Researcher: Which surface of the target does the binder cover?

Modeller: A largely hydrophobic helix, the neighbouring strand and nearby loops of UPF0102 protein SAMN03159496_01167, from Hyphomicrobiales. Every structure and outcome here is computed, and none is measured.

Researcher: The target sequence is: MTASGSMPEGRQQKRRRAERRGHLSEYWAALYLLMKGYRILALRYRTRLGEVDIVARKKALVVFVEVKARAREGDAIDAVGFGTQRRIKAASEIWISRRRDAHLLSFRYDIIAMLPRRLPRHFPDAF

The starting design, a 71-residue minibinder with three helices, is: ESEEQKNFLKAILKLIYKILILAEEEEGSDSDEEVEEKYKKIREELLKAFFQLFVGKDGMTYEEFLAAIRQ

Predicted starting complex, target first:
Amino acid sequence: MTASGSMPEGRQQKRRRAERRGHLSEYWAALYLLMKGYRILALRYRTRLGEVDIVARKKALVVFVEVKARAREGDAIDAVGFGTQRRIKAASEIWISRRRDAHLLSFRYDIIAMLPRRLPRHFPDAF
Amino acid sequence: ESEEQKNFLKAILKLIYKILILAEEEEGSDSDEEVEEKYKKIREELLKAFFQLFVGKDGMTYEEFLAAIRQ
């Protein structure tokens, strides 16, 4: 049958480690955006239709950011998959609908790739 | 693993906490000028700390660091 006792515990612990690593990468990306002059409006903005890793703002521009936590130096940065783009856009539309000043804002979708031992790479208007 | 790593993680979490408080303040209670001033102070503190801990070891000057951030 299954090796259920050992596999579920190991898989759950591995998932928890991946979640913490993802949170730290998102924290680092948020601090990086702050250093670039952005204000951070939300971390891990979740809705029923999707989620956005970071919502940030610089003047009238609001950016919805996907964080790539495991980029490698020298490797091509993977594009955000179509399904993920749709979830980010769905969540962003909910966020926008809740802003009283949305008609005064511009919106952009960015990628931040975390690189080992280097500054992150910021890809504005990535999708 | 080390005490230095634990202290570093605590500093990051403290900064994240400050940022999250500022995000809530932007929604309502403080003027835009007051919020911007708080961000400016935190940003300056962060730039200095990040440069000293991570970038200065690679021989990059502070001006080069700021130029890289502005990209």

Each mutant is made from, and compared with, the best design so far, called the reference. What do the binder replacements L20->K and V35->I do?

Modeller: L20, in helix 1, rests on target L43, and V35, in helix 2, grazes target R39. The mutant is superior by the score and becomes the reference. K20 only brushes the target, while I35 packs against target R39, which gains a backbone hydrogen bond with binder D32. A snugger fit around that arginine may help, though neither replacement is isolated.

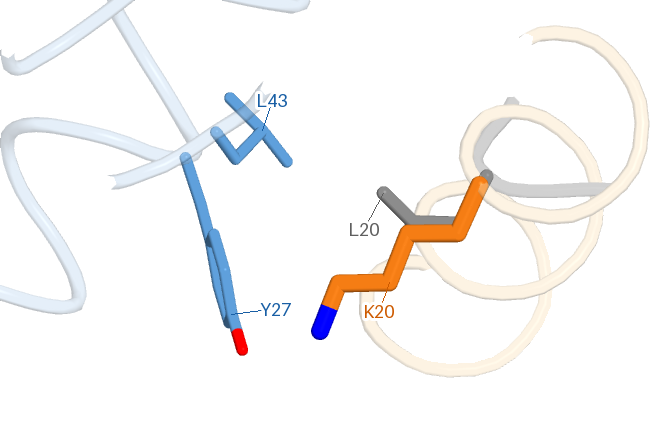
L20->K beside target Y27 and L43, with the old side chain gray, the new one orange and target residues blue. Only one of the repeated predictions is pictured each time, with dashes for its possible hydrogen bonds; some don't hold up in repeat predictions, and the text doesn't count them.

Researcher: What about Y39->Q?

Modeller: Binder Y39, in helix 2, lies against target L34 and R39 and hydrogen-bonds to the backbone of target I40. The mutant is far less likely to bind, by the model. No reliable complex emerges, perhaps because glutamine lacks the ring's broad packing surface.

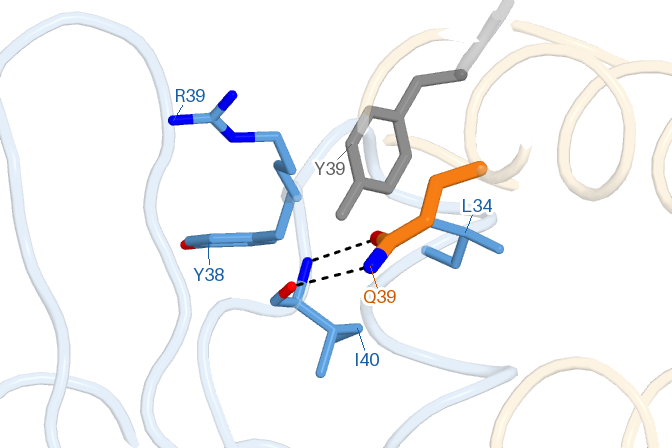
Y39->Q with target L34, Y38, R39 and I40.

Researcher: And Y39->H with L47->E?

Modeller: Besides the tyrosine, this replaces a helix 2 leucine that sits on target M35. A much weaker binder is expected, and its placement is uncertain. Both replacements put more polar groups against hydrophobic side chains, so either could be responsible.

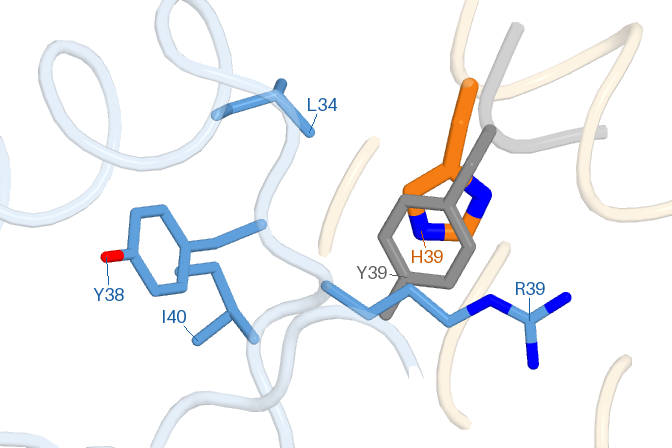
Y39->H with target L34, Y38, R39 and I40.

Researcher: How does L47->Y fare alone?

Modeller: Exchanging that leucine on target M35 is inferior by the score. Tyrosine keeps the contact and hydrogen-bonds to the methionine's backbone, but binder R43 comes off target M35 and binder F50 off target L119. The bulkier ring may unsettle its neighbours.

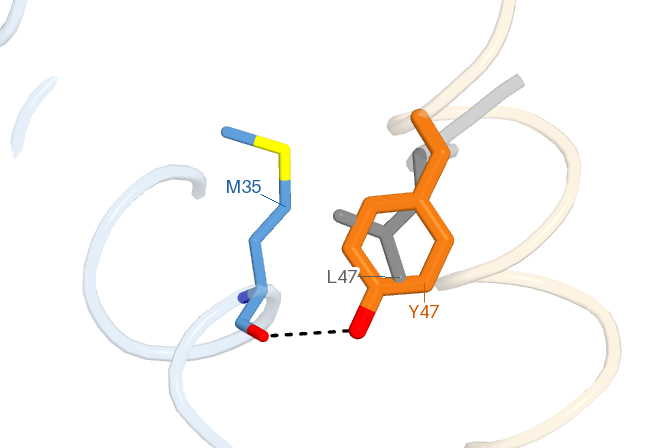
L47->Y beside target M35.

Researcher: What happens with L15->G and Y39->Q?

Modeller: L15, in helix 1, touches target L31, while Y39 spans target L34, R39 and I40. By the model, binding is far less likely. There is no dependable structure to inspect, but Y39->Q alone does similar damage and could account for it.

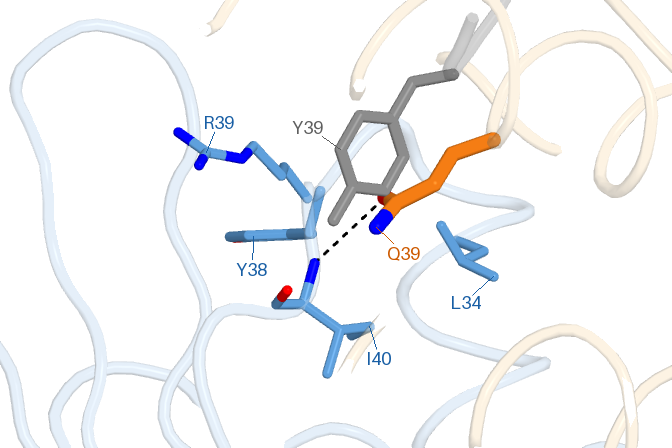
Y39->Q near target L34, R39 and I40.

Researcher: And L15->G paired with L9->D?

Modeller: L15 again starts on target L31, and L9, in the same helix, just reaches target L24. This mutant is expected to be a stronger binder, and both replacements carry forward. D9 packs against target L24 and forms a salt bridge with target R20, while G15 hardly meets the target. Binder E1 also pairs with target R21. Matching these positive charges plausibly outweighs some lost packing, though D9 is never tested alone.

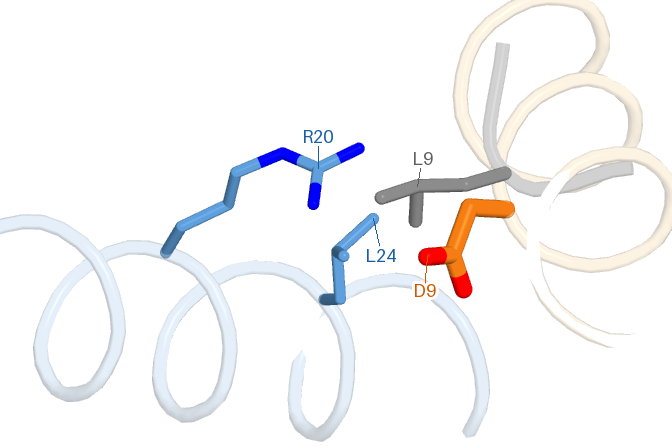
L9->D with target R20 and L24, the old binder overlaid on the new pose.

Researcher: What do K41->E and L47->Y give?

Modeller: K41, in helix 2, has no lasting target contact, and L47 rests on target M35. The score is essentially unchanged, so the reference stays. E41 remains unengaged, and Y47 again bonds to the backbone of target M35, apparently without net benefit.

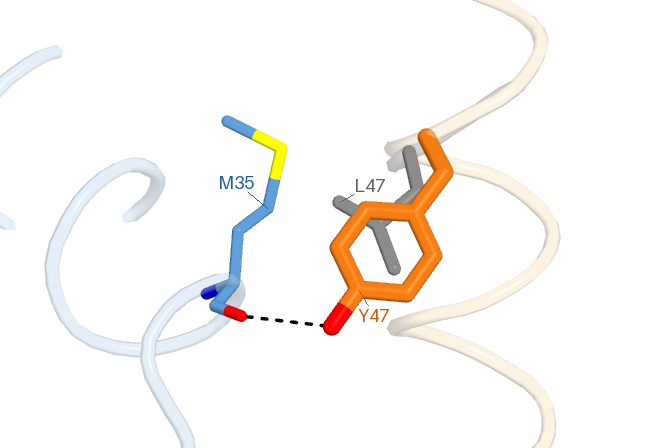
L47->Y next to target M35.

Researcher: How about E4->Q with I69->E?

Modeller: E4, in helix 1, forms a salt bridge with target R117. I69, in helix 3, nestles among target Y32, M35, K36 and L119. The mutant is far inferior by the score. Q4 loses the bridge, and E69 only skims target M35 and K36. A carboxylate probably suits this greasy patch poorly, but the lost charge pair may matter too.

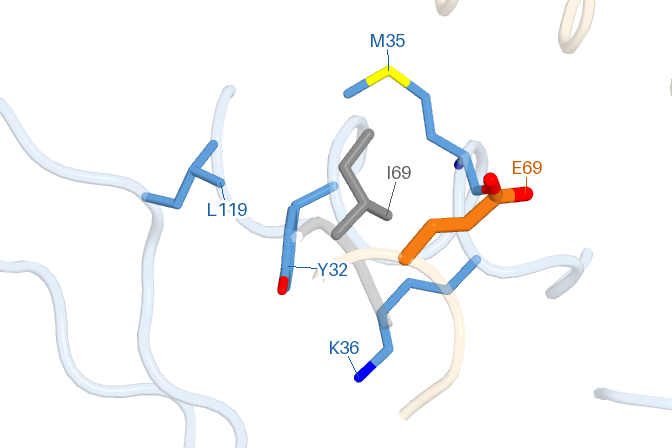
I69->E with target Y32, M35, K36 and L119.

Researcher: And Y39->Q with I69->V?

Modeller: Y39 holds target L34, R39 and I40, and I69 occupies the patch just described. The prediction is a weaker binder. Here Q39 keeps its packing partners and bonds to the backbone of target Y38, but binder E36 loses a salt bridge and binder R43 its backbone hydrogen bonds. V69 no longer reaches target Y32. Either smaller side chain may fill its site less well.

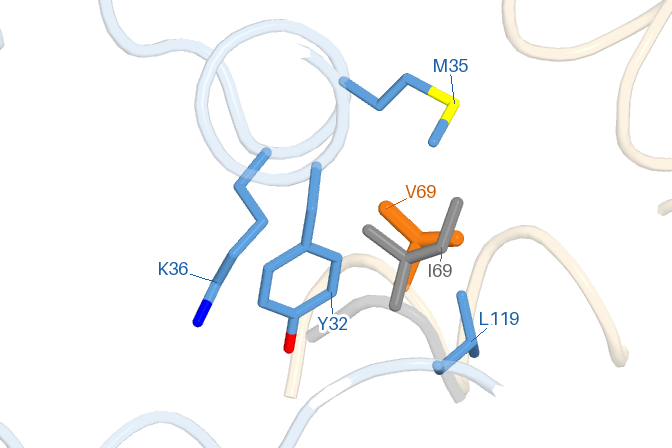
I69->V with target Y32, M35, K36 and L119.

Researcher: What does A23->M do?

Modeller: A23, in helix 1, makes no steady contact in the current reference. The mutant is more likely to bind, by the model, and becomes the reference. Methionine reaches I40 and A42 on the target's strand. Its long, flexible side chain probably covers hydrophobic surface that alanine leaves open.

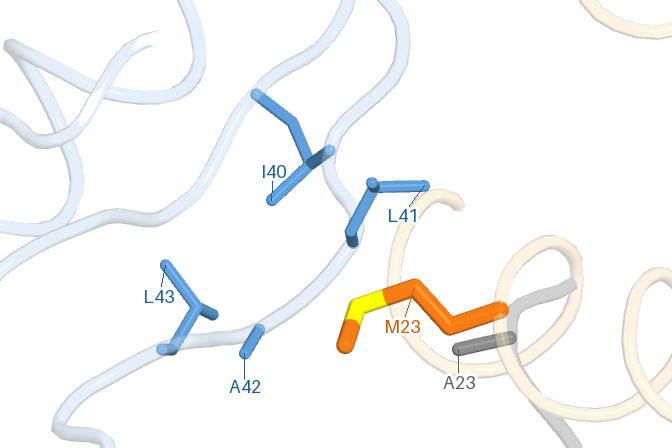
A23->M with target I40, L41, A42 and L43.

Researcher: What of L47->Y with K57->A?

Modeller: L47 contacts target M35, and K57, in helix 2, lies near the similarly charged target R117. Predicted binding is about the same, and neither replacement is kept. Alanine removes the apparent repulsion and Y47 makes its backbone bond, but binder Q5 and F8 slip off target R117, possibly cancelling any gain.

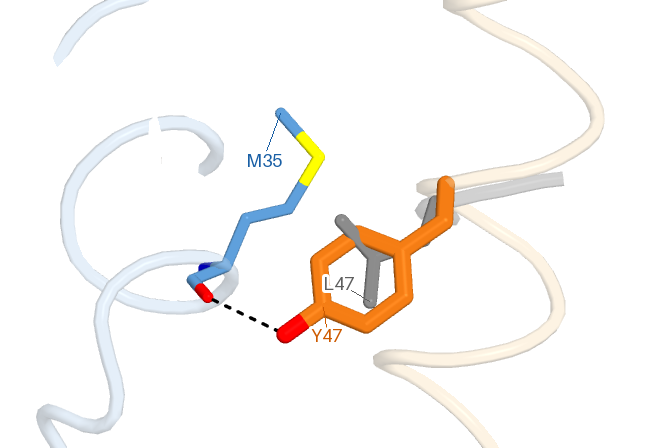
L47->Y alongside target M35.

Researcher: And I19->L?

Modeller: I19, in helix 1, packs against target L31, L34 and I40. The mutant is level by the score, so I19 stays. Leucine meets the same residues, suggesting that this site accepts either shape.

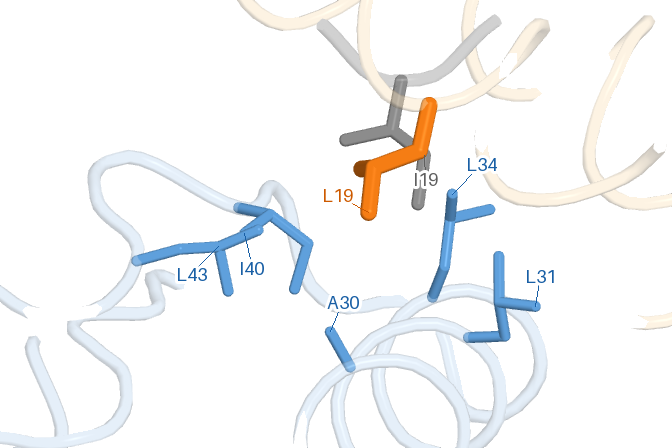
I19->L with target L31, L34 and I40.

Researcher: How does F8->D come out?

Modeller: F8, in helix 1, leans on target W28 and R117. Binding is less likely, by the model. Aspartate finds no stable partner, despite the nearby arginine. The ring's flat face probably suits tryptophan and arginine better than a short charged group does.

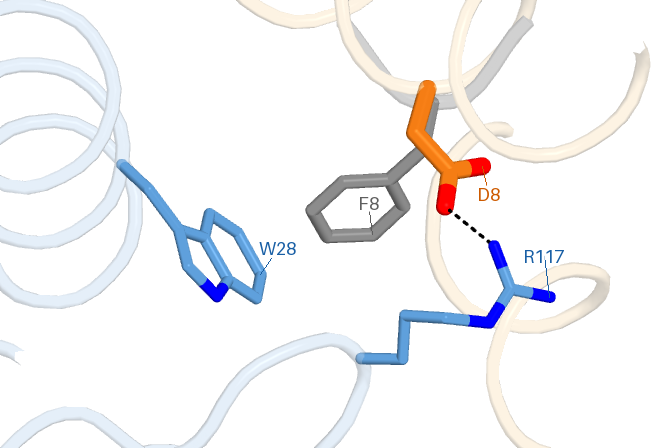
F8->D with target W28 and R117.

Researcher: What about R43->Q and L46->I, both in helix 2?

Modeller: R43 hydrogen-bonds to the backbone of target L34 and Y38 and lies along target L34, M35 and G37. L46 covers target L34 and M35. The mutant is about as likely to bind, by the model, and is not adopted. Q43 bonds to the backbone of target L34 and M35, and I46 preserves the leucine's packing, so both seem adequate substitutes.

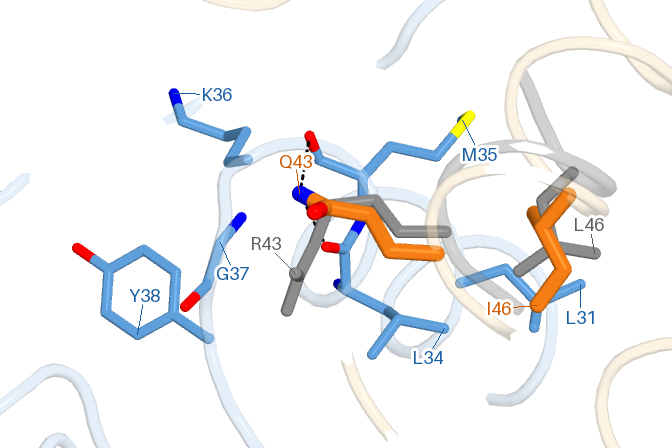
R43->Q and L46->I with target L34, M35, G37 and Y38.

Researcher: And I16->L with L46->P?

Modeller: I16, in helix 1, sits on target Y27 and L31, and L46 on target L34 and M35. This is expected to be a far weaker binder, with no trustworthy pose. Proline lacks the backbone amide hydrogen that a helix uses, so it probably distorts helix 2, although I16->L may contribute.

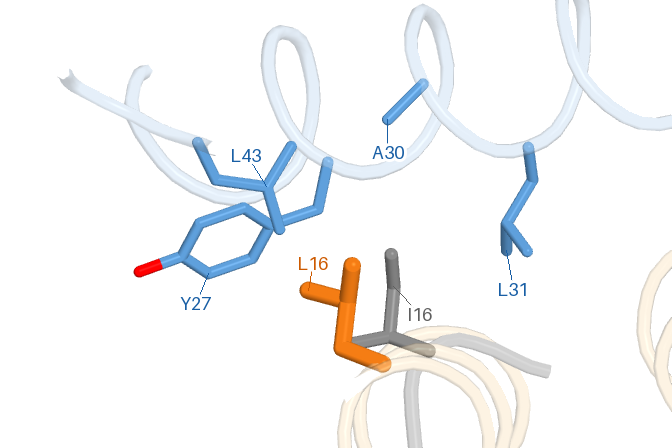
I16->L with target Y27, A30, L31 and L43.

Researcher: What follows from F8->L and I69->T?

Modeller: F8 touches target W28 and R117, and I69 target Y32, M35, K36 and L119. By the score, the pair is inferior. L8 holds no steady contact, and T69 retains only target Y32 and M35. Reduced hydrophobic coverage at either site could explain it.

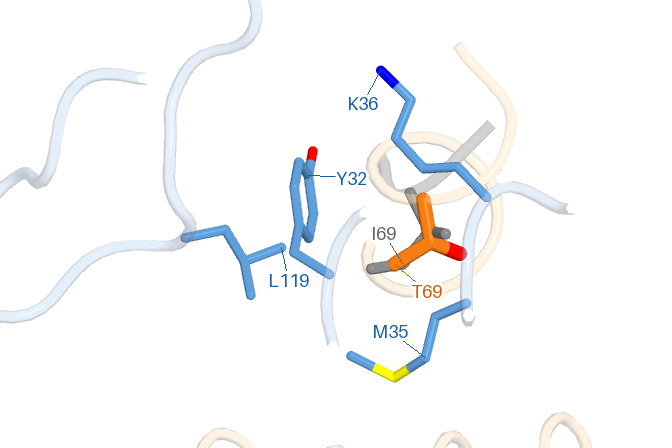
I69->T with target Y32, M35, K36 and L119.

Researcher: How about A11->Q with Y39->F?

Modeller: A11, in helix 1, grazes target L31, while Y39 packs against target L34 and R39 and bonds to target I40. Expected binding hardly changes, and the reference stands. Q11 remains peripheral, and F39 keeps the packing without the hydrogen bond. Given the glutamine and histidine mutants, the six-membered ring seems to matter more than the hydroxyl.

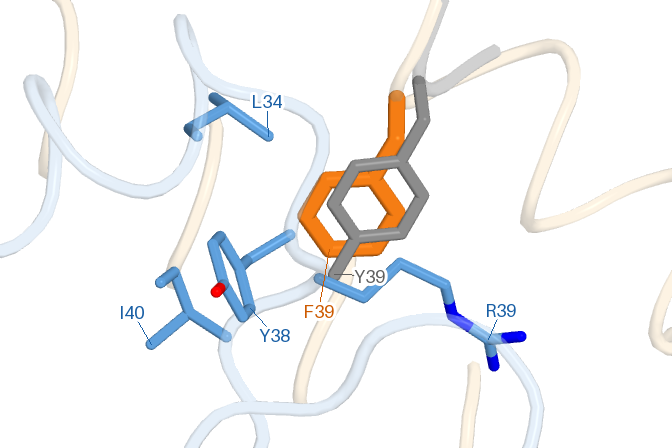
Y39->F with target L34, Y38, R39 and I40.

Researcher: And S2->T with E36->M?

Modeller: S2, in a loop, has no regular target partner, and E36, in helix 2, pairs with target R39. The score is comparable, and neither is retained. T2 stays unengaged, while M36 packs along the arginine, which loses its salt bridges to binder positions 32 and 36. The new packing may offset that loss.

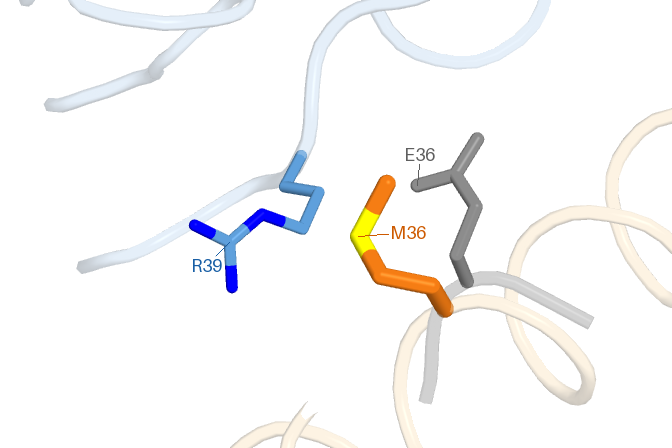
E36->M beside target R39.

Researcher: What do F8->Y and R43->S do?

Modeller: F8 rests on target W28 and R117, and R43 grips the backbone of target L34 and Y38. A weaker binder is expected. Y8 trades its packing for a hydrogen bond to target W28, and S43 scarcely reaches target L34 and M35. Serine may be too short where glutamine suffices, but the two effects cannot be separated.

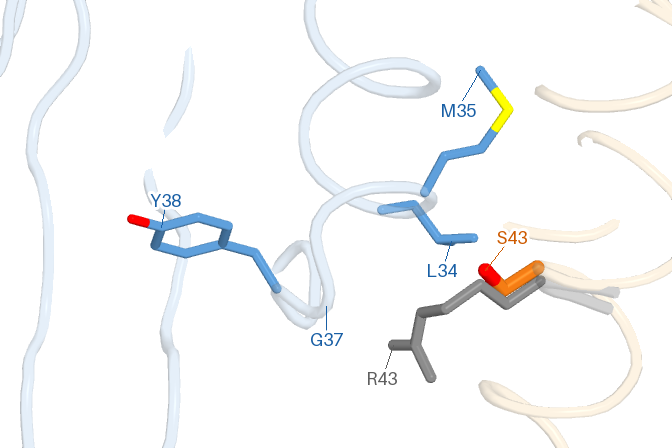
R43->S with target L34, M35, G37 and Y38.

Researcher: Which design is best overall?

Modeller: The one carrying L9->D, L15->G, L20->K, A23->M and V35->I. It is far superior to the start by the score, with a confidently predicted interface. Its sequence is: ESEEQKNFDKAILKGIYKIKILMEEEEGSDSDEEIEEKYKKIREELLKAFFQLFVGKDGMTYEEFLAAIRQ

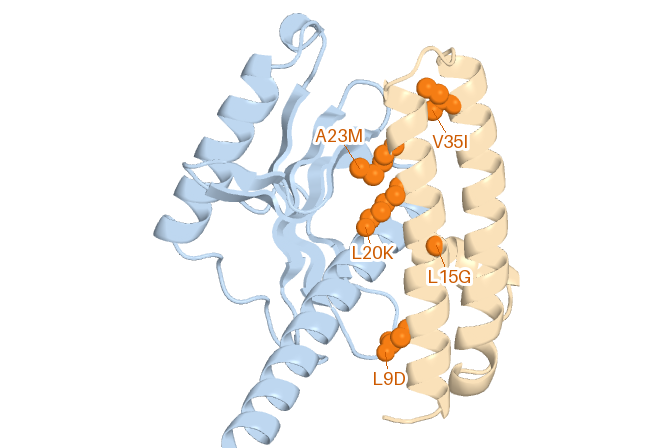
The final complex, with the target pale blue, the binder pale orange and side chains that differ from the start as orange spheres.

Researcher: What does this target want from a binder?

Modeller: The predictions favor a hydrophobic face, from binder positions 12, 13, 16, 19, 46, 47, 50 and 54, over the target helix from L24 to M35. Around it they favor phenylalanine at 8 against target W28, tyrosine or phenylalanine at 39 against target L34 and R39, methionine at 23 reaching the strand, and isoleucine at 69 beside target Y32 and L119. At the edges, acidic binder residues meet arginines: D9 pairs with target R20, and E26, D32 and E36 with target R39, though E36 appears replaceable. Binder position 43 seems to need a long hydrogen-bond donor, arginine or glutamine.

The predictions disfavor glutamine at 39 and aspartate at 8, and show no gain from tyrosine at 47 despite its extra hydrogen bond. Less certainly, since the evidence comes from paired replacements, they also disfavor smaller or charged residues at 69, serine at 43 and proline within helix 2.